# Side-chain substitutions in an antibody Fv modelled against a DUF3892 protein

The target was a DUF3892 domain-containing protein from Thermaceae.

Target sequence: MFGFFSKRDEHVQSEGDRAFLVRVRTTKSGEVVQLRLTKGGEISSSEEGGYYVRKAIVAPKSLDRAVLEIWFDRGYKPKRKEVEGGELVPIREWE

Starting Fv, numbered sequentially along each chain: VH: EVQLVQSGAEVKKPGSSVKVSCKASGYTFSDSIISWVRQAPGQGLEWMGEIILIFDPAYYAQKFQGRVTITADESTSTAYMELSSLRSEDTAVYYCARVDISGGFVLAYWGQGTLVTVSS VL: NFMLTQPHSVSESPGKTVTISCTRSSGDISGSFVQWYQQRPGSAPTTVIYRADERASGVPDRFSGSIDSSSNSASLTISGLKTEDEADYYCQSLDYNLNENVFGGGTKLTVL

A model of the two together, with the target as the first chain:
Amino acid sequence: MFGFFSKRDEHVQSEGDRAFLVRVRTTKSGEVVQLRLTKGGEISSSEEGGYYVRKAIVAPKSLDRAVLEIWFDRGYKPKRKEVEGGELVPIREWE
Amino acid sequence: EVQLVQSGAEVKKPGSSVKVSCKASGYTFSDSIISWVRQAPGQGLEWMGEIILIFDPAYYAQKFQGRVTITADESTSTAYMELSSLRSEDTAVYYCARVDISGGFVLAYWGQGTLVTVSS
Amino acid sequence: NFMLTQPHSVSESPGKTVTISCTRSSGDISGSFVQWYQQRPGSAPTTVIYRADERASGVPDRFSGSIDSSSNSASLTISGLKTEDEADYYCQSLDYNLNENVFGGGTKLTVL
């Protein structure tokens, strides 16, 4: 039982037990911005029993804007990920 | 608590420049975005550009690129918009607005507006 | 880039309900947050709705925002109309391809 292919999301990297790292590429310029999403900080509980984050992004060089949303289950496993004004960068590309 | 107070009305001749100020008070100026929006008489709202204070550079709408300069002075919590080479069609009320990033970039708080009249 | 189209004017009687539409010309309406602003004559705009359906502080709950993906539009709905609701209303979204704010043309609400 590999419950833990589910622990290695394609885009959401665990940082210890308190945070996640994601990278977003903005639509206009393609600038990549890394975000640190903290449990209980940026990520809040949902009325439906999981967790949710909505993070507005301003890229520091291009000033491009994007909005990231992630829905998590009760175990902090990402269920759904959306980006307005950009796309998530797969962890394999984070070189 | 958040207030944006703009400089007074101005009458300008064609070909000159105008510089409108926007003094912020209340909370945290240094991590805010200040947008500028104008409204010609009887017309709608038109976005001109913004300054993103944490990164310092300003970003301008394509229509105004080359004629508008947006700056800020953190020590006085004041943003400025300067529009050059004025024409009669630049007659408008000029607003500053503070952008709420967590609200999805909404222009959450607006100044009272500054009427700029361009006439000979 | 895209345009946001609003009716030029709408009118309705006090106590009734009015809906102001905001139609996006290209790309999905849900692809960017829709904001709504109220502007009374001679005054600066004030925020009414942000993030498509959230009320700004101090805005009565008779104001609501919604998205209709099938018509590619947003709507501002005002129930229990009052004479103080008479104003111009603007929708706005961010164009992520240009990194520019786009306003609708505005709708004049008359309460008769």
């Amino acid at each position: 039982m590999f419950g833990f292919f589910s622990k290695r999301d394609e885009h959401v990297q665990s940082e210890g037990d308190r945070a996640f790292l994601v990278r977003v590429r903005t639509t206009k310029s393609g600038e990549v911005v890394q975000l640190r999403l903290t449990k209980g900080g940026e990520i809040s509980s949902s009325e439906e029993g999981g967790y949710y984050v909505r993070k507005a992004i301003v890229a520091p060089k291009s000033l491009d804007r994007a909005v990231l949303e992630i829905w998590f289950d009760r175990g902090y496993k990402p269920k759904r990920k959306e980006v307005e004004g950009g796309e998530l960068v797969p962890i394999r590309e984070w070189e | 608590e958040v207030q944006l107070v703009q400089s007074g009305a101005e009458v300008k001749k064609p070909g000159s420049s105008v510089k409108v100020s926007c003094k912020a008070s209340g909370y945290t100026f240094s991590d805010s975005i200040i947008s500028w929006v104008r409204q010609a008489p009887g017309q709608g709202l038109e976005w001109m550009g913004e300054i993103i204070l944490i990164f310092d550079p300003a970003y301008y709408a394509q229509k105004f690129q080359g004629r508008v300069t947006i700056t800020a002075d953190e020590s006085t919590s004041t943003a400025y918009m300067e529009l050059s080479s004025l024409r009669s069609e630049d007659t408008a009320v000029y607003y500053c607005a503070r952008v709420d990033i967590s609200g999805g970039f909404v222009l959450a708080y607006w100044g009272q507006g500054t009427l700029v009249t361009v006439s000979s | 880039n895209f345009m946001l189209t609003q009716p030029h004017s709408v009118s309705e009687s006090p106590g009734k309900t009015v809906t102001i539409s905001c139609t996006r010309s290209s790309g999905d309406i849900s692809g960017s947050f829709v904001q709504w602003y109220q502007q009374r004559p001679g005054s600066a705009p004030t925020t009414v709705i942000y993030r498509a359906d959230e009320r700004a502080s101090g805005v009565p709950d008779r104001f609501s925002g919604s998205i209709d993906s099938s018509s590619n539009s947003a709507s501002l709905t005002i129930s229990g109309l009052k004479t103080e609701d008479e104003a111009d209303y603007y929708c706005q979204s961010l164009d992520y391809n240009l990194n520019e704010n786009v306003f609708g043309g505005g709708t004049k609400l008359t309460v008769l």

All structures were computed rather than measured, so every effect on binding is a prediction.

## Heavy-chain phenylalanine 55 to tyrosine

Heavy-chain Phe55, in CDR-H2, lay against target Val58, Pro60 and Leu63. The tyrosine mutant's affinity was estimated to be lower than that of the starting design, which remained the current lead. No reliable binding geometry emerged, leaving it unclear why an added hydroxyl was unfavorable in this setting.

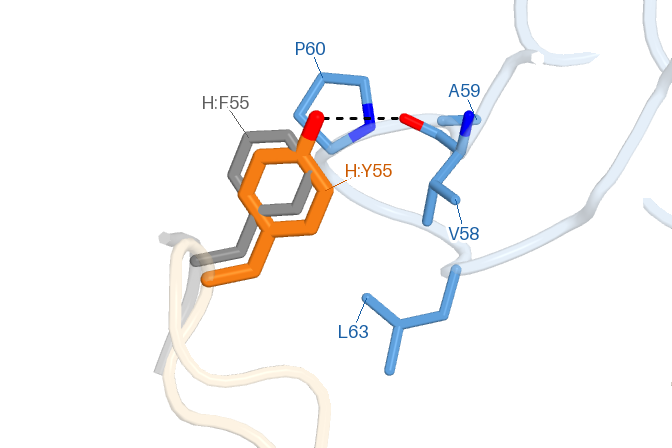
Heavy-chain phenylalanine 55 (gray) to tyrosine (orange), with target Val58, Ala59, Pro60 and Leu63 (blue). Each close-up shows one of several predicted models, with close polar atoms joined by dashes; only those that persist from model to model count as bonds in the text.

## Light-chain tyrosine 96 to leucine

In CDR-L3, light-chain Tyr96 rested on target Arg65, Glu84 and Gly85. Predicted binding with leucine worsened sharply, and the substitution was dropped. The mutant could not be placed with confidence. Leucine may have been a poor substitute for a broad ring whose polar tip suited these charged neighbors.

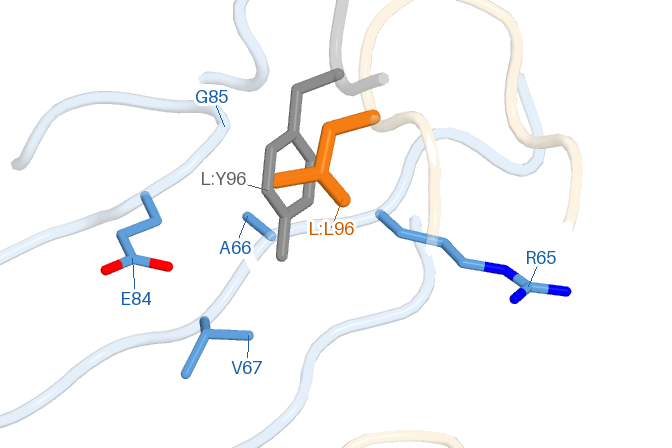
Light-chain tyrosine 96 to leucine, near target Arg65, Glu84 and Gly85.

## Light-chain glutamate 100 to proline

Light-chain Glu100, also in CDR-L3, only grazed target Arg65. Following the change to proline, the target was predicted to be bound far less well than by the current lead. The complex was poorly defined. Proline removed a negative charge near the arginine and restricted the backbone, and either could have mattered.

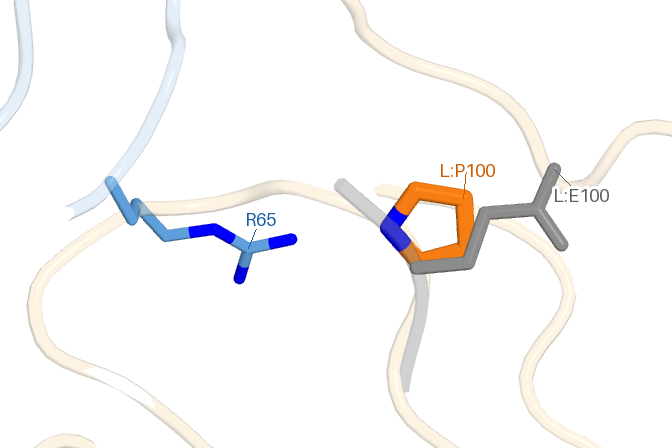
Light-chain glutamate 100 to proline, overlaid on the current lead's pose beside target Arg65.

## Light-chain asparagine 101 to tryptophan

Light-chain Asn101 of CDR-L3 made marginal contact with target Arg65. The modelled effect of tryptophan was reduced binding, so the current lead stood. No dependable pose was available to explain this, although the bulky indole may have crowded the loop.

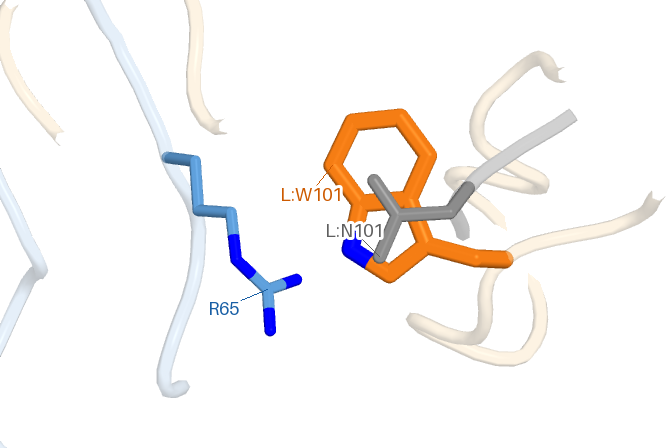
Light-chain asparagine 101 to tryptophan, beside target Arg65.

## Heavy-chain proline 57 to alanine

Heavy-chain Pro57, in CDR-H2, touched Leu63 on a target strand. Alanine was a predicted winner by a wide margin, and this mutant became the current lead. Ala57 kept the leucine contact, while light-chain Asn99 gained a hydrogen bond to the backbone of target Arg65. Removing the proline ring plausibly let the interface settle more favorably, with a methyl group sufficing for nonpolar contact.

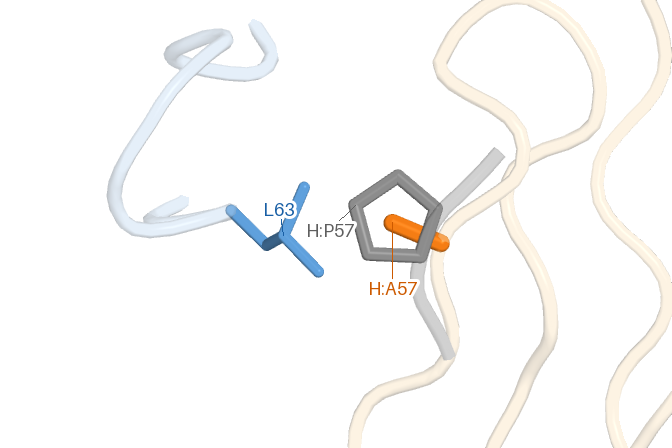
Heavy-chain proline 57 to alanine, beside target Leu63.

## Heavy-chain phenylalanine 55 to valine and light-chain asparagine 97 to leucine

Heavy-chain Phe55 still covered target Val58, Pro60 and Leu63, while light-chain Asn97, in CDR-L3, brushed target loop residues Thr27 and Lys28. Much weaker binding was computed for the pair, and neither was kept. The bound arrangement was uncertain. Valine may have been too short to span the nonpolar patch, but its effect could not be separated from the leucine's.

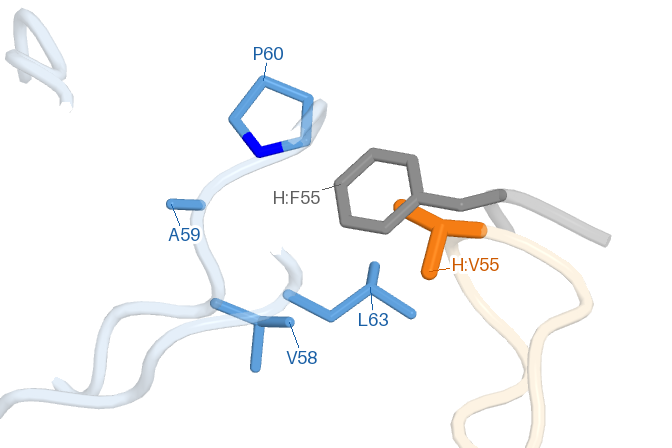
Heavy-chain phenylalanine 55 to valine, with target Val58, Ala59, Pro60 and Leu63.

## Heavy-chain phenylalanine 55 to tyrosine, alongside Ala57

Tyrosine again replaced heavy-chain Phe55 over target Val58, Pro60 and Leu63, now with alanine at heavy-chain position 57. This mutant's affinity was estimated to be higher than that of the current lead, which it replaced. Tyr55 preserved the ring's contacts, reached target Ala59 and hydrogen-bonded to the backbone of target Val58. The same substitution had been unfavorable alongside Pro57, suggesting that the loop needed extra freedom to position the hydroxyl.

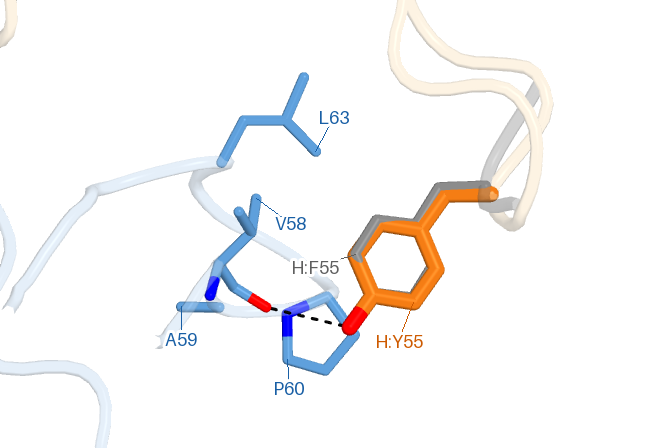
Heavy-chain phenylalanine 55 to tyrosine, with target Val58, Ala59, Pro60 and Leu63.

## Light-chain aspartate 53 to asparagine and tyrosine 96 to leucine

Light-chain Asp53, in CDR-L2, had no persistent target contact. Light-chain Tyr96 lay against target Arg65, Glu84 and Gly85, and by now also hydrogen-bonded to Glu84. Predicted binding with both substitutions worsened greatly, and they were set aside. No trustworthy pose resulted. Leucine 96, already costly alone, was the likelier cause.

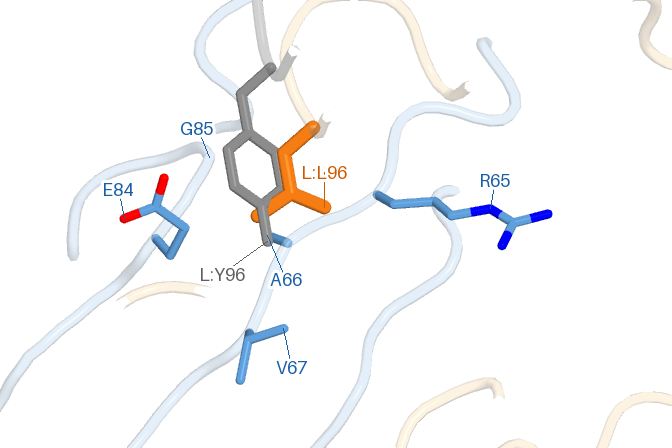
Light-chain tyrosine 96 to leucine, near target Arg65, Glu84 and Gly85.

## Heavy-chain isoleucine 101 to glutamate and light-chain asparagine 97 to serine

Heavy-chain Ile101, in CDR-H3, leaned on target Ala56, and light-chain Asn97 skimmed target Thr27 and Lys28. Following these substitutions, the target was expected to be bound better, and both entered the current lead.

Glu101 only grazed target Ala56 and Val58, and Ser97 remained as peripheral as the asparagine. However, heavy-chain Ser102 gained a hydrogen bond through its backbone to target Arg54. A small loop adjustment or added negative charge near that arginine may have helped, but neither substitution was tested alone.

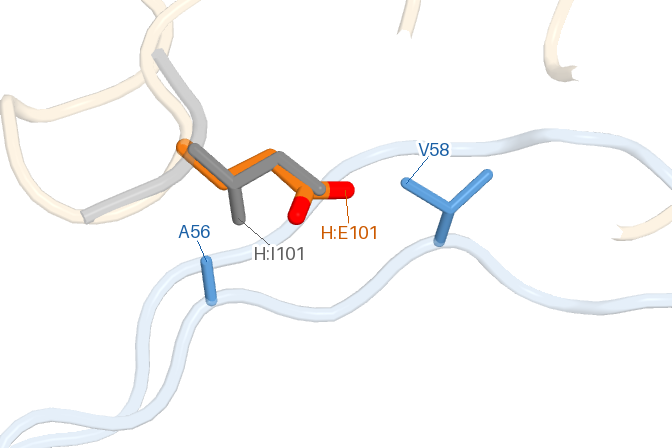
Heavy-chain isoleucine 101 to glutamate, with target Ala56 and Val58.

## Heavy-chain phenylalanine 105 to leucine

Heavy-chain Phe105, in CDR-H3, spanned target strand residues Ala56, Val58, Arg65 and Val67. The predicted effect of leucine was greatly reduced binding relative to the current lead. The mutant had no well-defined placement. Hydrophobicity alone was apparently insufficient, perhaps because covering this surface required the width of a flat ring.

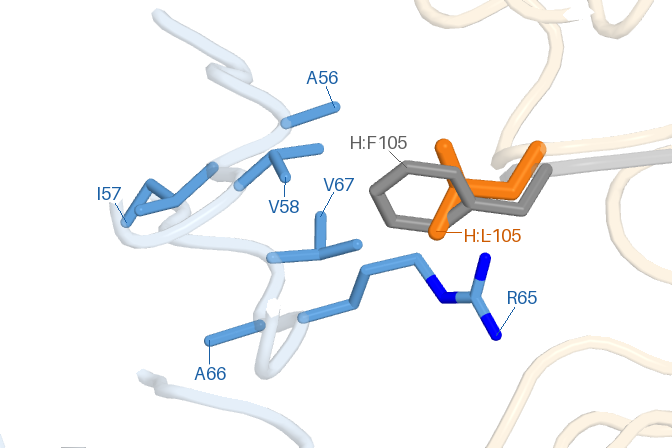
Heavy-chain phenylalanine 105 to leucine, with target Ala56, Val58, Arg65 and Val67.

## Light-chain tyrosine 96 to arginine and leucine 98 to isoleucine

Light-chain Tyr96 engaged target Arg65, Glu84 and Gly85, while its CDR-L3 neighbor Leu98 lightly touched target Lys28. The pair was a heavy loser in predicted binding and was discarded.

Arg96 contacted target Gly85 and hydrogen-bonded to the Arg65 backbone, but the bond to Glu84 disappeared, and Ile98 made no lasting contact. Salt bridges formed from light-chain Arg51 to target Glu69 and from light-chain Glu54 to target Arg54. Meanwhile, heavy-chain Ile52, Tyr55 and Ala57 lost contact with target Val58, Ala59 and Leu63, respectively. The Fv seemed to have shifted, gaining charge pairs that did not repay the lost packing.

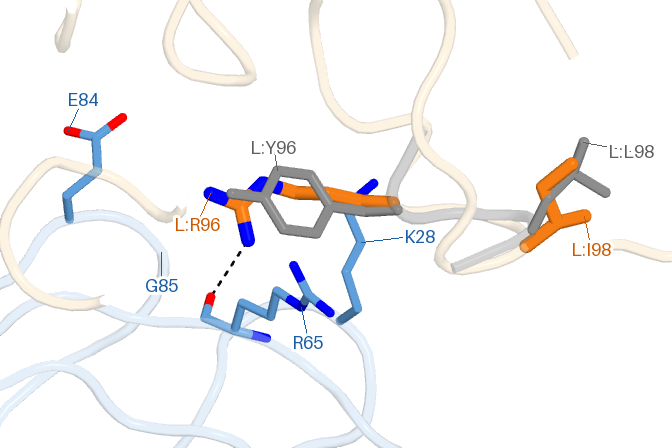
Light-chain tyrosine 96 to arginine and leucine 98 to isoleucine, with the current lead overlaid on the mutant's pose near target Lys28, Arg65, Glu84 and Gly85.

## Light-chain tyrosine 96 to proline and serine 97 to leucine

Light-chain Tyr96 sat against target Arg65, Glu84 and Gly85, with adjacent Ser97 at the fringe of target Thr27 and Lys28. Far weaker binding was computed for this mutant, leaving the current lead unchanged. Its geometry was unresolved, and the loss could have come from the missing aromatic ring, an altered backbone or the larger residue at position 97.

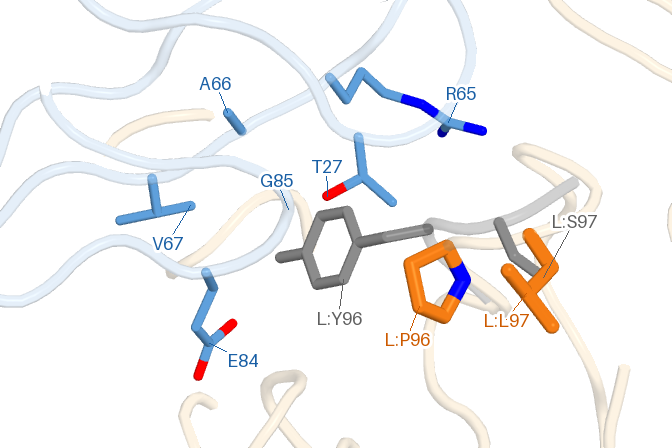
Light-chain tyrosine 96 to proline and serine 97 to leucine, overlaid on the current lead's pose near target Thr27, Arg65, Glu84 and Gly85.

## Light-chain glutamate 100 to proline, revisited

Light-chain Glu100 still made only glancing contact with target Arg65. The proline mutant's affinity was estimated to be far below that of the current lead, again without a reliable pose. A penalty in both backgrounds suggested a role in loop shape or charge that the slight contact understated.

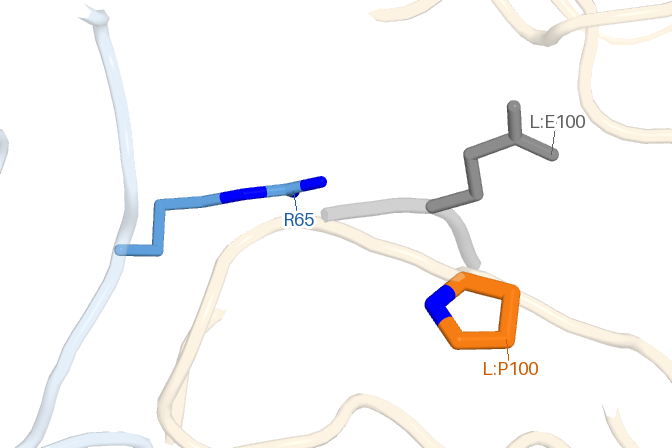
Light-chain glutamate 100 to proline, superimposed on the current lead's pose beside target Arg65.

## Heavy-chain glutamate 50 to lysine

Heavy-chain Glu50, in CDR-H2, formed a salt bridge with target Arg65. Modelled binding with lysine worsened severely, and glutamate was retained. No convincing complex emerged. Reversing the charge presumably broke the bridge and may have added repulsion.

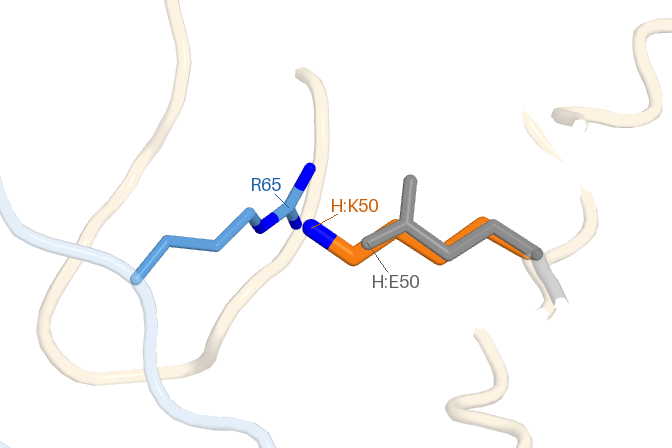
Heavy-chain glutamate 50 to lysine, overlaid on the current lead's pose beside target Arg65.

## Light-chain glycine 31 to lysine and tyrosine 96 to proline

Light-chain Gly31, in CDR-L1, scarcely reached target Glu84, whereas light-chain Tyr96 hydrogen-bonded to it and also contacted target Arg65 and Gly85. Following both substitutions, the target was predicted to be bound about as well as by the current lead, which was kept.

Lys31 remained marginal to target Glu84, and Pro96 settled against target Thr27 and Gly85. Light-chain Phe33 gained packing with target Arg54 and Glu69, as did heavy-chain Glu101 with target Ala56. These contacts may have offset the missing tyrosine, though the share of each substitution was unknown.

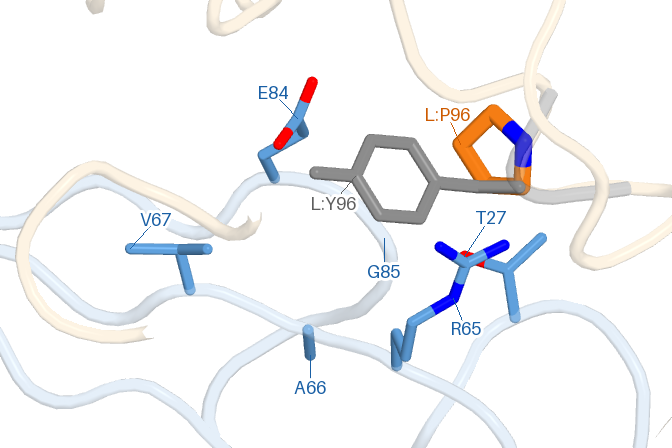
Light-chain tyrosine 96 to proline, near target Thr27, Arg65, Glu84 and Gly85.

## Heavy-chain glutamate 50 to glutamine

Glutamine replaced heavy-chain Glu50, the salt-bridge partner of target Arg65. The computed effect was greatly reduced binding, and the current lead stood. The mutant's placement was uncertain. Because glutamine preserved size and hydrogen-bonding ability, this result and the lysine result pointed to a need for the negative charge itself.

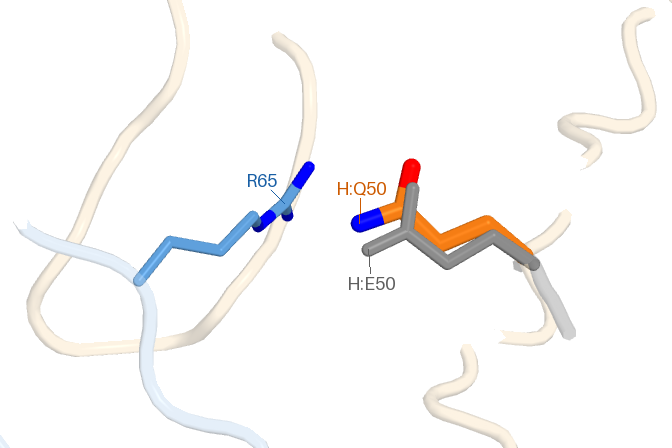
Heavy-chain glutamate 50 to glutamine, overlaid on the current lead's pose beside target Arg65.

## The resulting design

The best design carried heavy-chain phenylalanine 55 to tyrosine, proline 57 to alanine and isoleucine 101 to glutamate, with light-chain asparagine 97 to serine. It was predicted to bind far better than the starting Fv, through a confidently modelled interface.

Its sequence: VH: EVQLVQSGAEVKKPGSSVKVSCKASGYTFSDSIISWVRQAPGQGLEWMGEIILIYDAAYYAQKFQGRVTITADESTSTAYMELSSLRSEDTAVYYCARVDESGGFVLAYWGQGTLVTVSS VL: NFMLTQPHSVSESPGKTVTISCTRSSGDISGSFVQWYQQRPGSAPTTVIYRADERASGVPDRFSGSIDSSSNSASLTISGLKTEDEADYYCQSLDYSLNENVFGGGTKLTVL

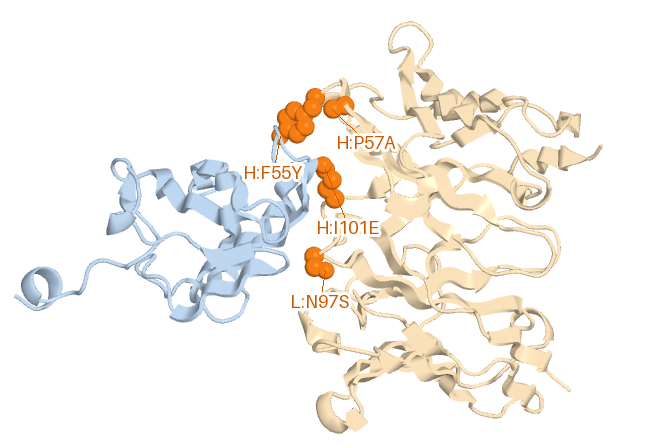
The whole complex, with the target pale blue, the Fv pale orange and side chains differing from the start as orange spheres.

## What the predictions favored

The predictions favored a binder organized around target Arg65, with a negative charge at heavy-chain position 50, supported by packing from light-chain Leu94 and hydrogen bonds from light-chain Asn99. The neighboring nonpolar surface suited aromatic rings: phenylalanine at heavy-chain 105 and tyrosine at heavy-chain 55, the latter when position 57 held alanine rather than proline. Tyrosine was the dependable choice at light-chain 96, although proline matched it when paired with light-chain Lys31. At the periphery, heavy-chain Glu101 and light-chain Ser97 were favored together.

The predictions disfavored neutralizing or reversing the charge at heavy-chain 50, leucine at heavy-chain 105 or light-chain 96, proline at light-chain 100 and tryptophan at light-chain 101. They also cautioned against accepting new salt bridges at the expense of CDR-H2 packing.